The starting design is a nanobody with no reliably predicted way of sitting on its target, a DUF2188 domain-containing protein from Amycolatopsis. All structures and binding effects described here are computed, and none has been measured.

Target sequence: MKCTVYWVSPLLGSWDVRRMGQVVSHHGRKREAVRAAAGLARRDRPSLLQIQRRDGSIESRRVYRRGAPVPGG

Starting nanobody: EVQLVESGGGLVQAGGSLRLSCAASGFTVSDYVMGWYRQAPGKQRVVVASIILDSYTDYSNSVKGRFTISRDNAKNTVYLQMNSLKPEDTAVYYCAKIKEEDGVFNPNAIAYWGQGTQVTVSS

A model of the two together, with the target as the first chain:
Amino acid sequence: MKCTVYWVSPLLGSWDVRRMGQVVSHHGRKREAVRAAAGLARRDRPSLLQIQRRDGSIESRRVYRRGAPVPGG
Amino acid sequence: EVQLVESGGGLVQAGGSLRLSCAASGFTVSDYVMGWYRQAPGKQRVVVASIILDSYTDYSNSVKGRFTISRDNAKNTVYLQMNSLKPEDTAVYYCAKIKEEDGVFNPNAIAYWGQGTQVTVSS
């Protein structure tokens, strides 16, 4: 069973959102990158969102499971 | 009651293989992030492998290509297949349920540990 993996990764003074290794958007602020990535991952369940620190280490992981409650629901 | 029971450890010669099992009760393993950790004598307990959403796995550099974590949801059991074993793999191996809140987890936060199973690799 396949899981789509998203990343929020640092790029010098800014942040990339990646889907399965490919950059899909670029943001100046981390909060904006995380919001964009979470929106994509939530719609592409099951998915894993990995959020990095500036040094490249993993800060946190978000798991979007199949069958989770529909937002707005 | 949450319970994790590891088995499958033992004495094996270098180059050999073992499969560890972690039978879980009190929760459904597929709903959580599960991991295998190990503690060598005199060392800190460290992550070996984790499994997320049945399809995403992560490994420490020292075991990549040799170890495989997997899950059998029908048996509510997590496995660690260990191949090409080396003496430096000698440790107590622990199954862990990683702590999550609303789908967010800290890879260093563990909700429950098993009792551990000894793996000894002789040269």
């Amino acid at each position: 069973m396949k899981c789509t993996v998203y990343w929020v990764s640092p790029l010098l003074g800014s942040w990339d959102v990646r889907r399965m290794g490919q950059v899909v958007s670029h943001h100046g602020r981390k909060r904006e990158a995380v919001r964009a990535a979470a929106g994509l991952a939530r719609r592409d369940r099951p998915s894993l969102l990995q959020i990095q620190r500036r040094d490249g280490s993993i800060e946190s992981r978000r798991v979007y499971r199949r069958g989770a409650p529909v937002p707005g629901g | 009651e949450v319970q994790l029971v590891e088995s499958g450890g033992g004495l094996v010669q270098a180059g050999g293989s073992l499969r560890l099992s972690c039978a879980a009760s009190g929760f459904t393993v597929s709903d959580y992030v599960m991991g295998w950790y190990r503690q060598a004598p005199g060392k800190q307990r460290v992550v070996v492998a984790s499994i997320i959403l049945d399809s995403y796995t992560d490994y420490s550099n020292s075991v990549k290509g040799r170890f495989t974590i997997s899950r059998d949801n029908a048996k509510n059991t997590v496995y660690l297949q260990m191949n090409s074993l080396k003496p430096e793999d000698t440790a107590v191996y622990y199954c862990a349920k990683i702590k999550e809140e609303d789908g967010v987890f800290n890879p260093n936060a563990i909700a429950y540990w098993g009792q551990g199973t000894q793996v000894t690799v002789s040269s």

Numbering runs sequentially along each chain rather than by an antibody scheme. Residues belong to the binder unless identified as the target's.

Step 1 changes G to K at position 103, in CDR3, and is predicted to impair binding. A long, positive side chain replaces the most flexible residue, but neither version settles into a dependable pose, so no contact explains the loss. The starting design remains the current lead.

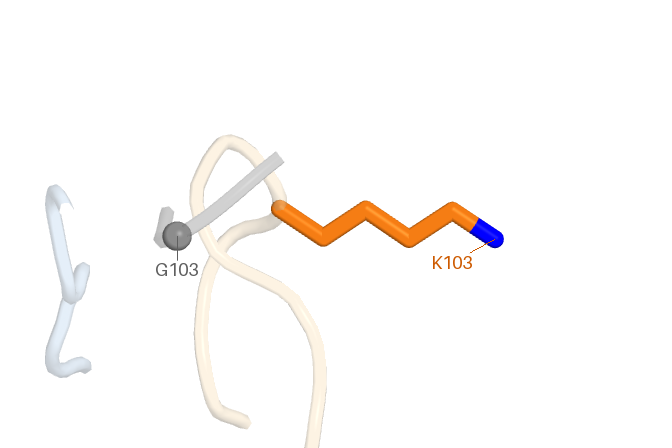
G to K at position 103, with the old binder overlaid on the new pose, the old side chain gray and the new one orange; target residues, blue in these close-ups, are too distant to appear. The close-ups each come from a single predicted structure, whose polar contacts are dashed; some don't hold up in repeat predictions, and the text doesn't count them.

Step 2 changes S to V at position 55, in CDR2, and predicted affinity falls. Valine gives up a hydrogen-bonding hydroxyl and adds a branch beside the backbone. Either could matter, though the binder's placement is uncertain before and after.

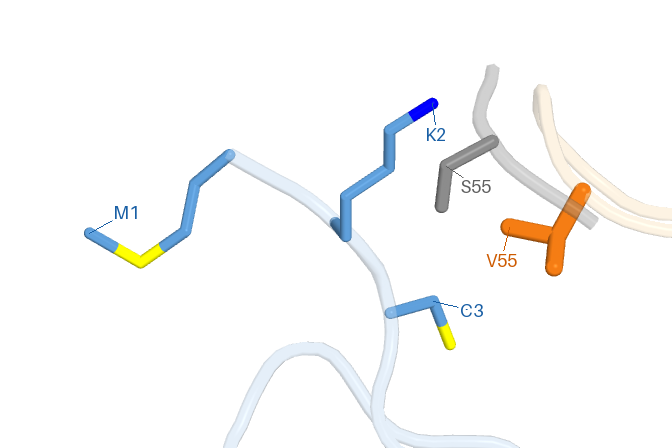
S to V at position 55, with target M1, K2 and C3.

Step 3 makes two CDR1 substitutions, Y to N at position 32 and V to I at position 33, and the pair is predicted to be tolerated, with little change. N32 finds no lasting partner, while I33 rests against target V63. That hydrophobic pairing comes with no net advantage, and neither substitution is kept.

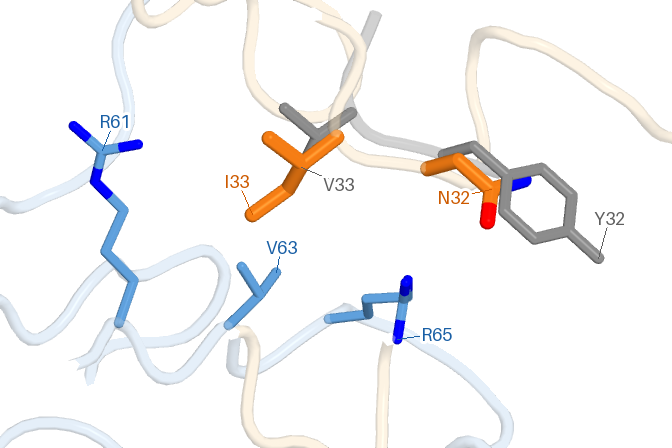
Y to N at position 32 and V to I at position 33, with target R61, V63 and R65.

Step 4 combines L to I at position 53, in CDR2, with F to A at position 105, in CDR3, for a predicted loss. One reshapes a hydrophobic side chain and the other removes an aromatic ring. Their effects cannot be separated.

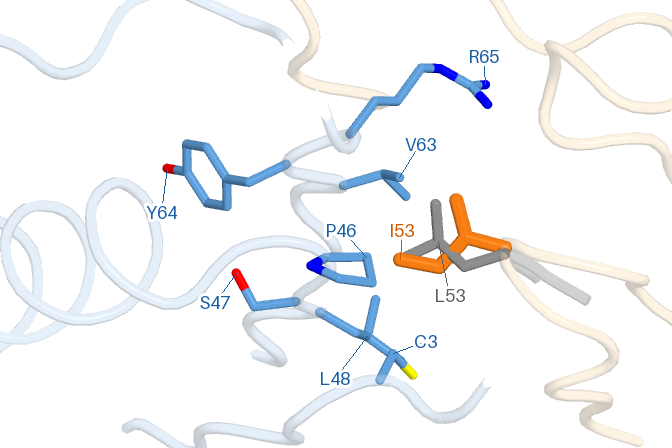
L to I at position 53, with target residues including C3, P46 and V63.

In step 5, G to T at position 103 is computed to be unfavorable. There are no trustworthy contacts to compare. Since neutral threonine shares lysine's outcome, lost flexibility or added bulk seems a likelier cause than charge.

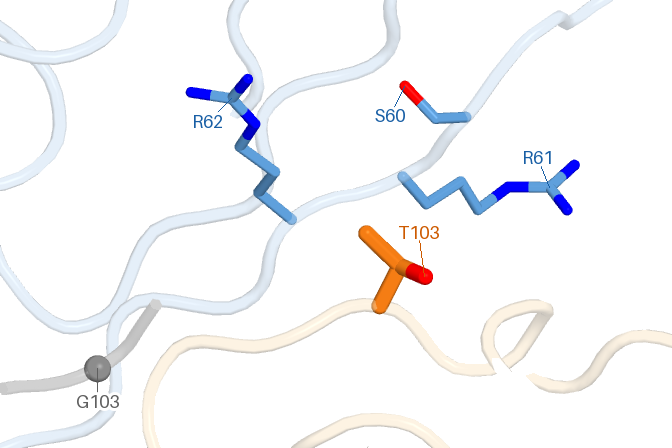
G to T at position 103, the old binder overlaid on the new pose, with target S60, R61 and R62.

Step 6 pairs D to N at position 58, in CDR2, with G to Y at position 103, and is predicted to be damaging. A negative charge disappears and a large ring enters CDR3. The pose stays unresolved, and either change could be responsible.

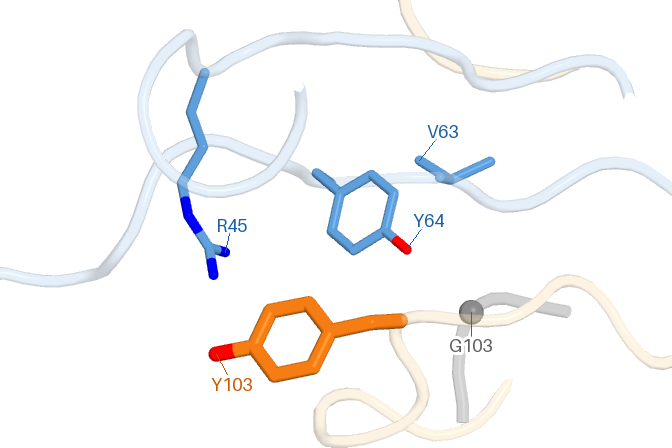
G to Y at position 103, with target R45, V63 and Y64.

Step 7 tries L to M at position 53 alongside D to N at position 58, and predicted affinity falls. Methionine is hydrophobic like leucine, but more flexible. Both steps that neutralize D58 are predicted losses, yet neither isolates that change or offers reliable contacts.

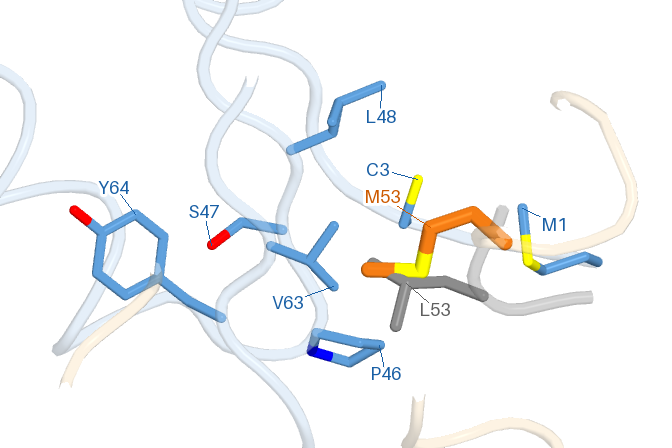
L to M at position 53, with target residues including C3, P46 and V63.

Step 8 brings D to W at position 31, in CDR1, and G to S at position 103, which together are computed to be unfavorable. Serine is a modest addition, whereas tryptophan replaces a small acid with the largest side chain. Without a settled pose, the cause remains open.

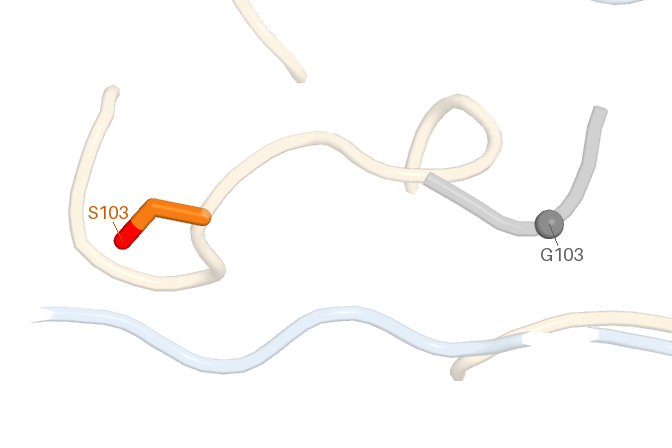
G to S at position 103, the old binder overlaid on the new pose, with no target residue in range.

In step 9, S to L at position 55 and F to G at position 105 are predicted to impair binding. CDR2 trades a hydroxyl for hydrophobic bulk, while CDR3 loses a ring and gains backbone freedom. No dependable contacts show which matters more.

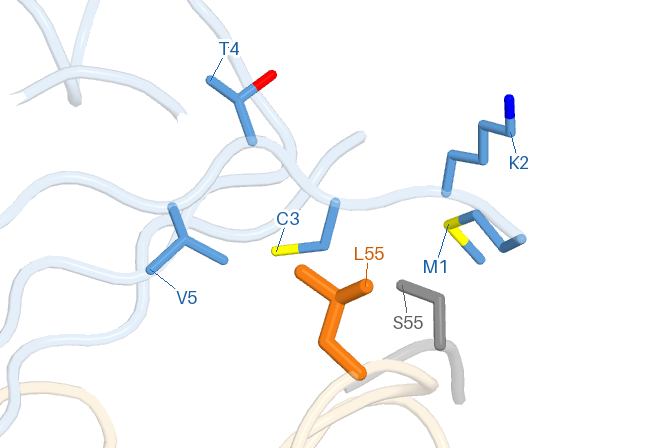
S to L at position 55, with target M1 through V5.

Step 10 joins S to V at position 55 with Y to F at position 56, and the result is a predicted loss. Two neighboring CDR2 hydroxyls vanish, and placement remains uncertain. Valine alone is already computed to be unfavorable, so this says little about phenylalanine.

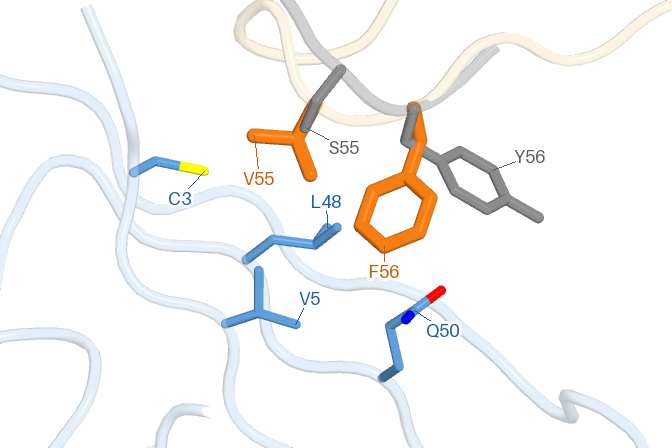
S to V at position 55 and Y to F at position 56, the old binder overlaid on the new pose, with target C3, V5, L48 and Q50.

Step 11, Y to W at position 56, is predicted to be damaging. Aromatic character alone appears insufficient here. The larger ring or the missing hydroxyl may be the reason, but the modelled poses are too doubtful to decide.

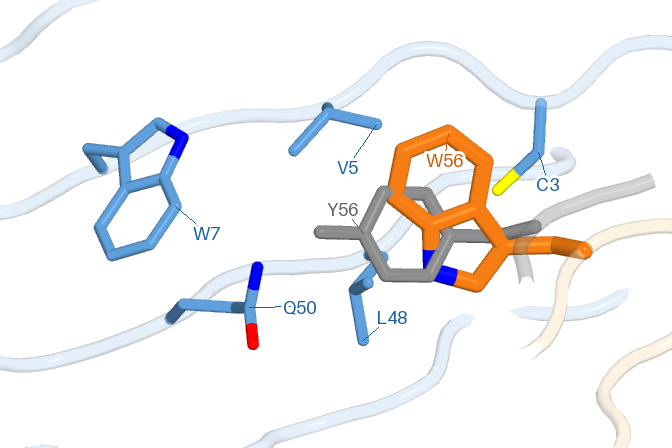
Y to W at position 56, with target C3, V5, W7, L48 and Q50.

Step 12 changes Y to D at position 32 and D to W at position 58, and predicted affinity falls. CDR1 exchanges a ring for an acid while CDR2 does the reverse, with no firm contacts to account for the result.

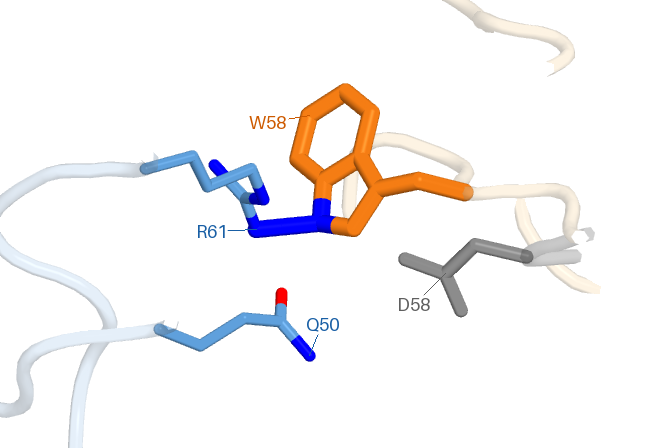
D to W at position 58, with target Q50 and R61.

In step 13, G to Q at position 103 is computed to be unfavorable, again without a defined pose. Three chemically different single substitutions now share this outcome, suggesting that the loop needs glycine's small size or flexibility. The current lead is still the starting design.

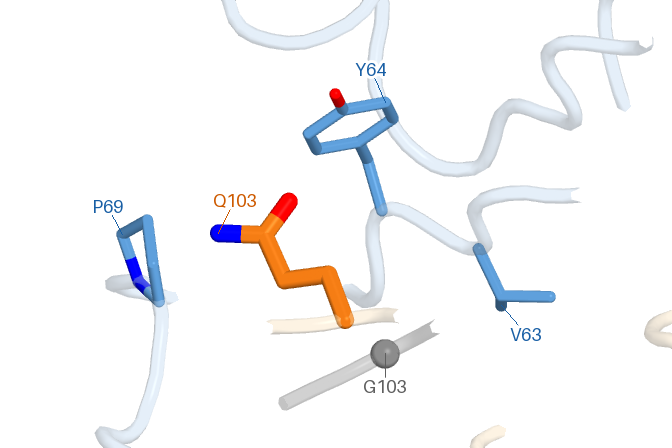
G to Q at position 103, with target V63, Y64 and P69.

Step 14 makes two CDR3 substitutions, N to D at position 106 and I to V at position 110, and predicted affinity rises sharply. The binder now adopts a credible pose, yet neither new residue holds a steady contact with the target, so direct interactions do not explain the gain. The added negative charge may suit this arginine-rich target, or the pair may alter the loop's shape. Neither can be credited alone, and both are carried forward in the current lead.

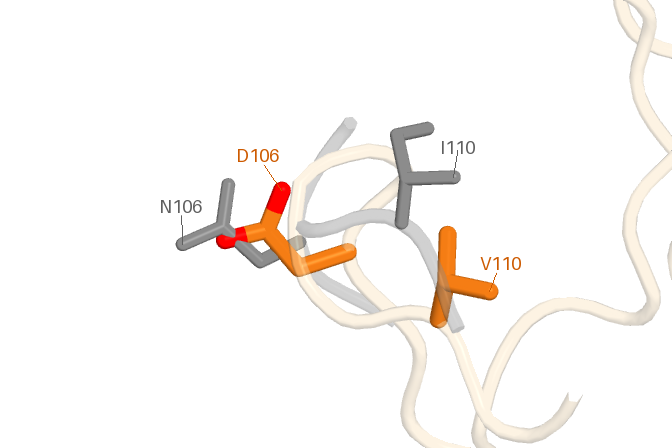
N to D at position 106 and I to V at position 110, with no target residue near enough to draw.

Step 15 changes K to T at position 97, in CDR3, and gives a large predicted loss. K97 only grazes target G73, and T97 has no persistent partner. So faint a contact hardly explains the effect, and lysine may instead support the loop from its base. K97 stays.

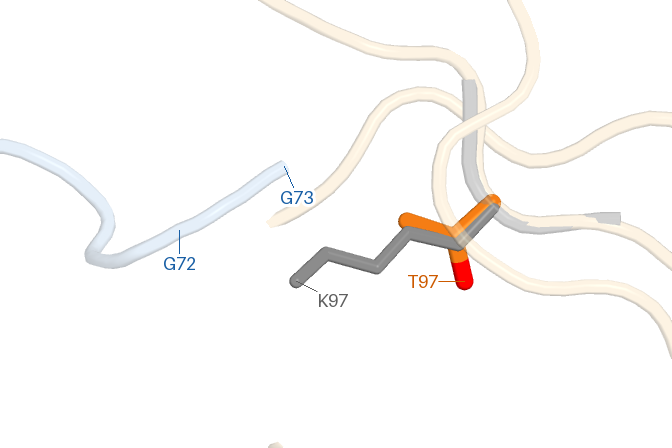
K to T at position 97, with target G72 and G73.

In step 16, L to K at position 53 is predicted to impair binding severely. In the current lead, L53 nestles against target C3, P46, S47 and V63, whereas the lysine variant has no reliable placement. A charged group is probably costly on this mostly nonpolar patch, and leucine is retained.

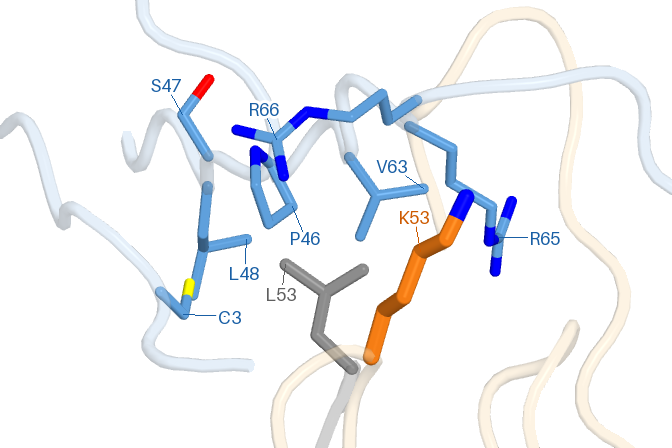
L to K at position 53, the variant overlaid on the earlier pose, with target residues including C3, P46, S47 and V63.

Step 17 changes Y to N at position 32 on its own and is predicted to improve binding. Y32 lies against target V70 and P71, while the smaller N32 merely brushes target R65. Elsewhere, I52 gains packing against target V63, and S55 gains a hydrogen bond to the backbone of target M1 and contact with target K2. L53 loses touch with target S47.

Removing the ring may let CDR2 seat more favorably. The same substitution brings no predicted gain in step 3, where it accompanies I33 and the original CDR3, so its value appears to depend on context. This variant becomes the current lead.

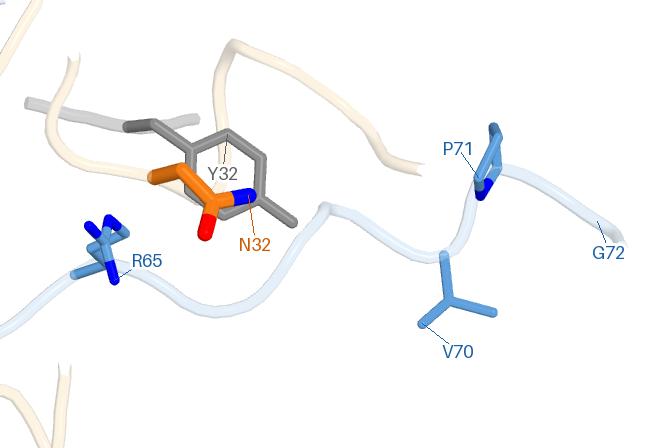
Y to N at position 32, with target R65, V70, P71 and G72.

Step 18 changes S to I at position 55 and is computed to be strongly unfavorable. S55 hydrogen-bonds to the backbone of target M1 and C3 and leans on target K2. With isoleucine, the pose becomes uncertain. Its side chain cannot form those bonds and may crowd the site, a reading that also fits valine in step 2. Serine stays.

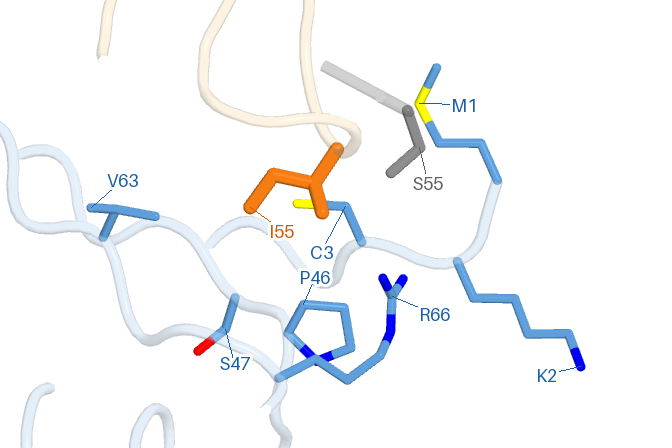
S to I at position 55, with target residues including M1, K2 and C3.

The best design overall comes from step 17 and carries Y to N at position 32, N to D at position 106 and I to V at position 110. It shows a large predicted gain over the start, with an interface modelled at moderate confidence.

Final nanobody: EVQLVESGGGLVQAGGSLRLSCAASGFTVSDNVMGWYRQAPGKQRVVVASIILDSYTDYSNSVKGRFTISRDNAKNTVYLQMNSLKPEDTAVYYCAKIKEEDGVFDPNAVAYWGQGTQVTVSS

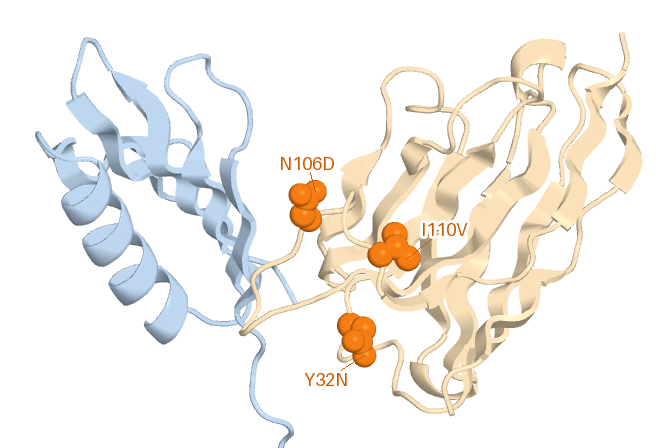
The whole final complex, with the target pale blue, the binder pale orange and side chains that differ from the start as orange spheres.

The predictions favor a binder that pairs with the target's strand at R61 to V63 and covers the neighboring hydrophobic surface. In CDR3, G103 and F105 form backbone-to-backbone hydrogen bonds with target V63 and R61, respectively. The aromatic F105 also lies against target L48, R61, R62 and V63, and V104 rests on target R62.

In CDR2, they favor hydrophobic side chains at positions 52 and 53, where both meet target V63 and L53 also covers target C3 and P46. Position 55 suits a small hydroxyl-bearing residue that can reach the target's N-terminal backbone. Tyrosine at 56 combines packing against target C3, V5 and L48 with a hydrogen bond to target Q50.

Acidic side chains complement the target's arginines: D58, E100 and D102 form salt bridges with target R61, R65 and R62, respectively. Backbone hydrogen bonds further link D31 to target R65 and D102 to target R62. Beyond these contacts, the predictions favor keeping K97, the D106 and V110 pair, and N32 in that setting.

They argue against lysine at 53, branched hydrophobic residues at 55, tryptophan at 56, threonine at 97 and replacing glycine at 103. The case for preserving D58 and F105 rests mainly on their modelled contacts, since neither is substituted alone.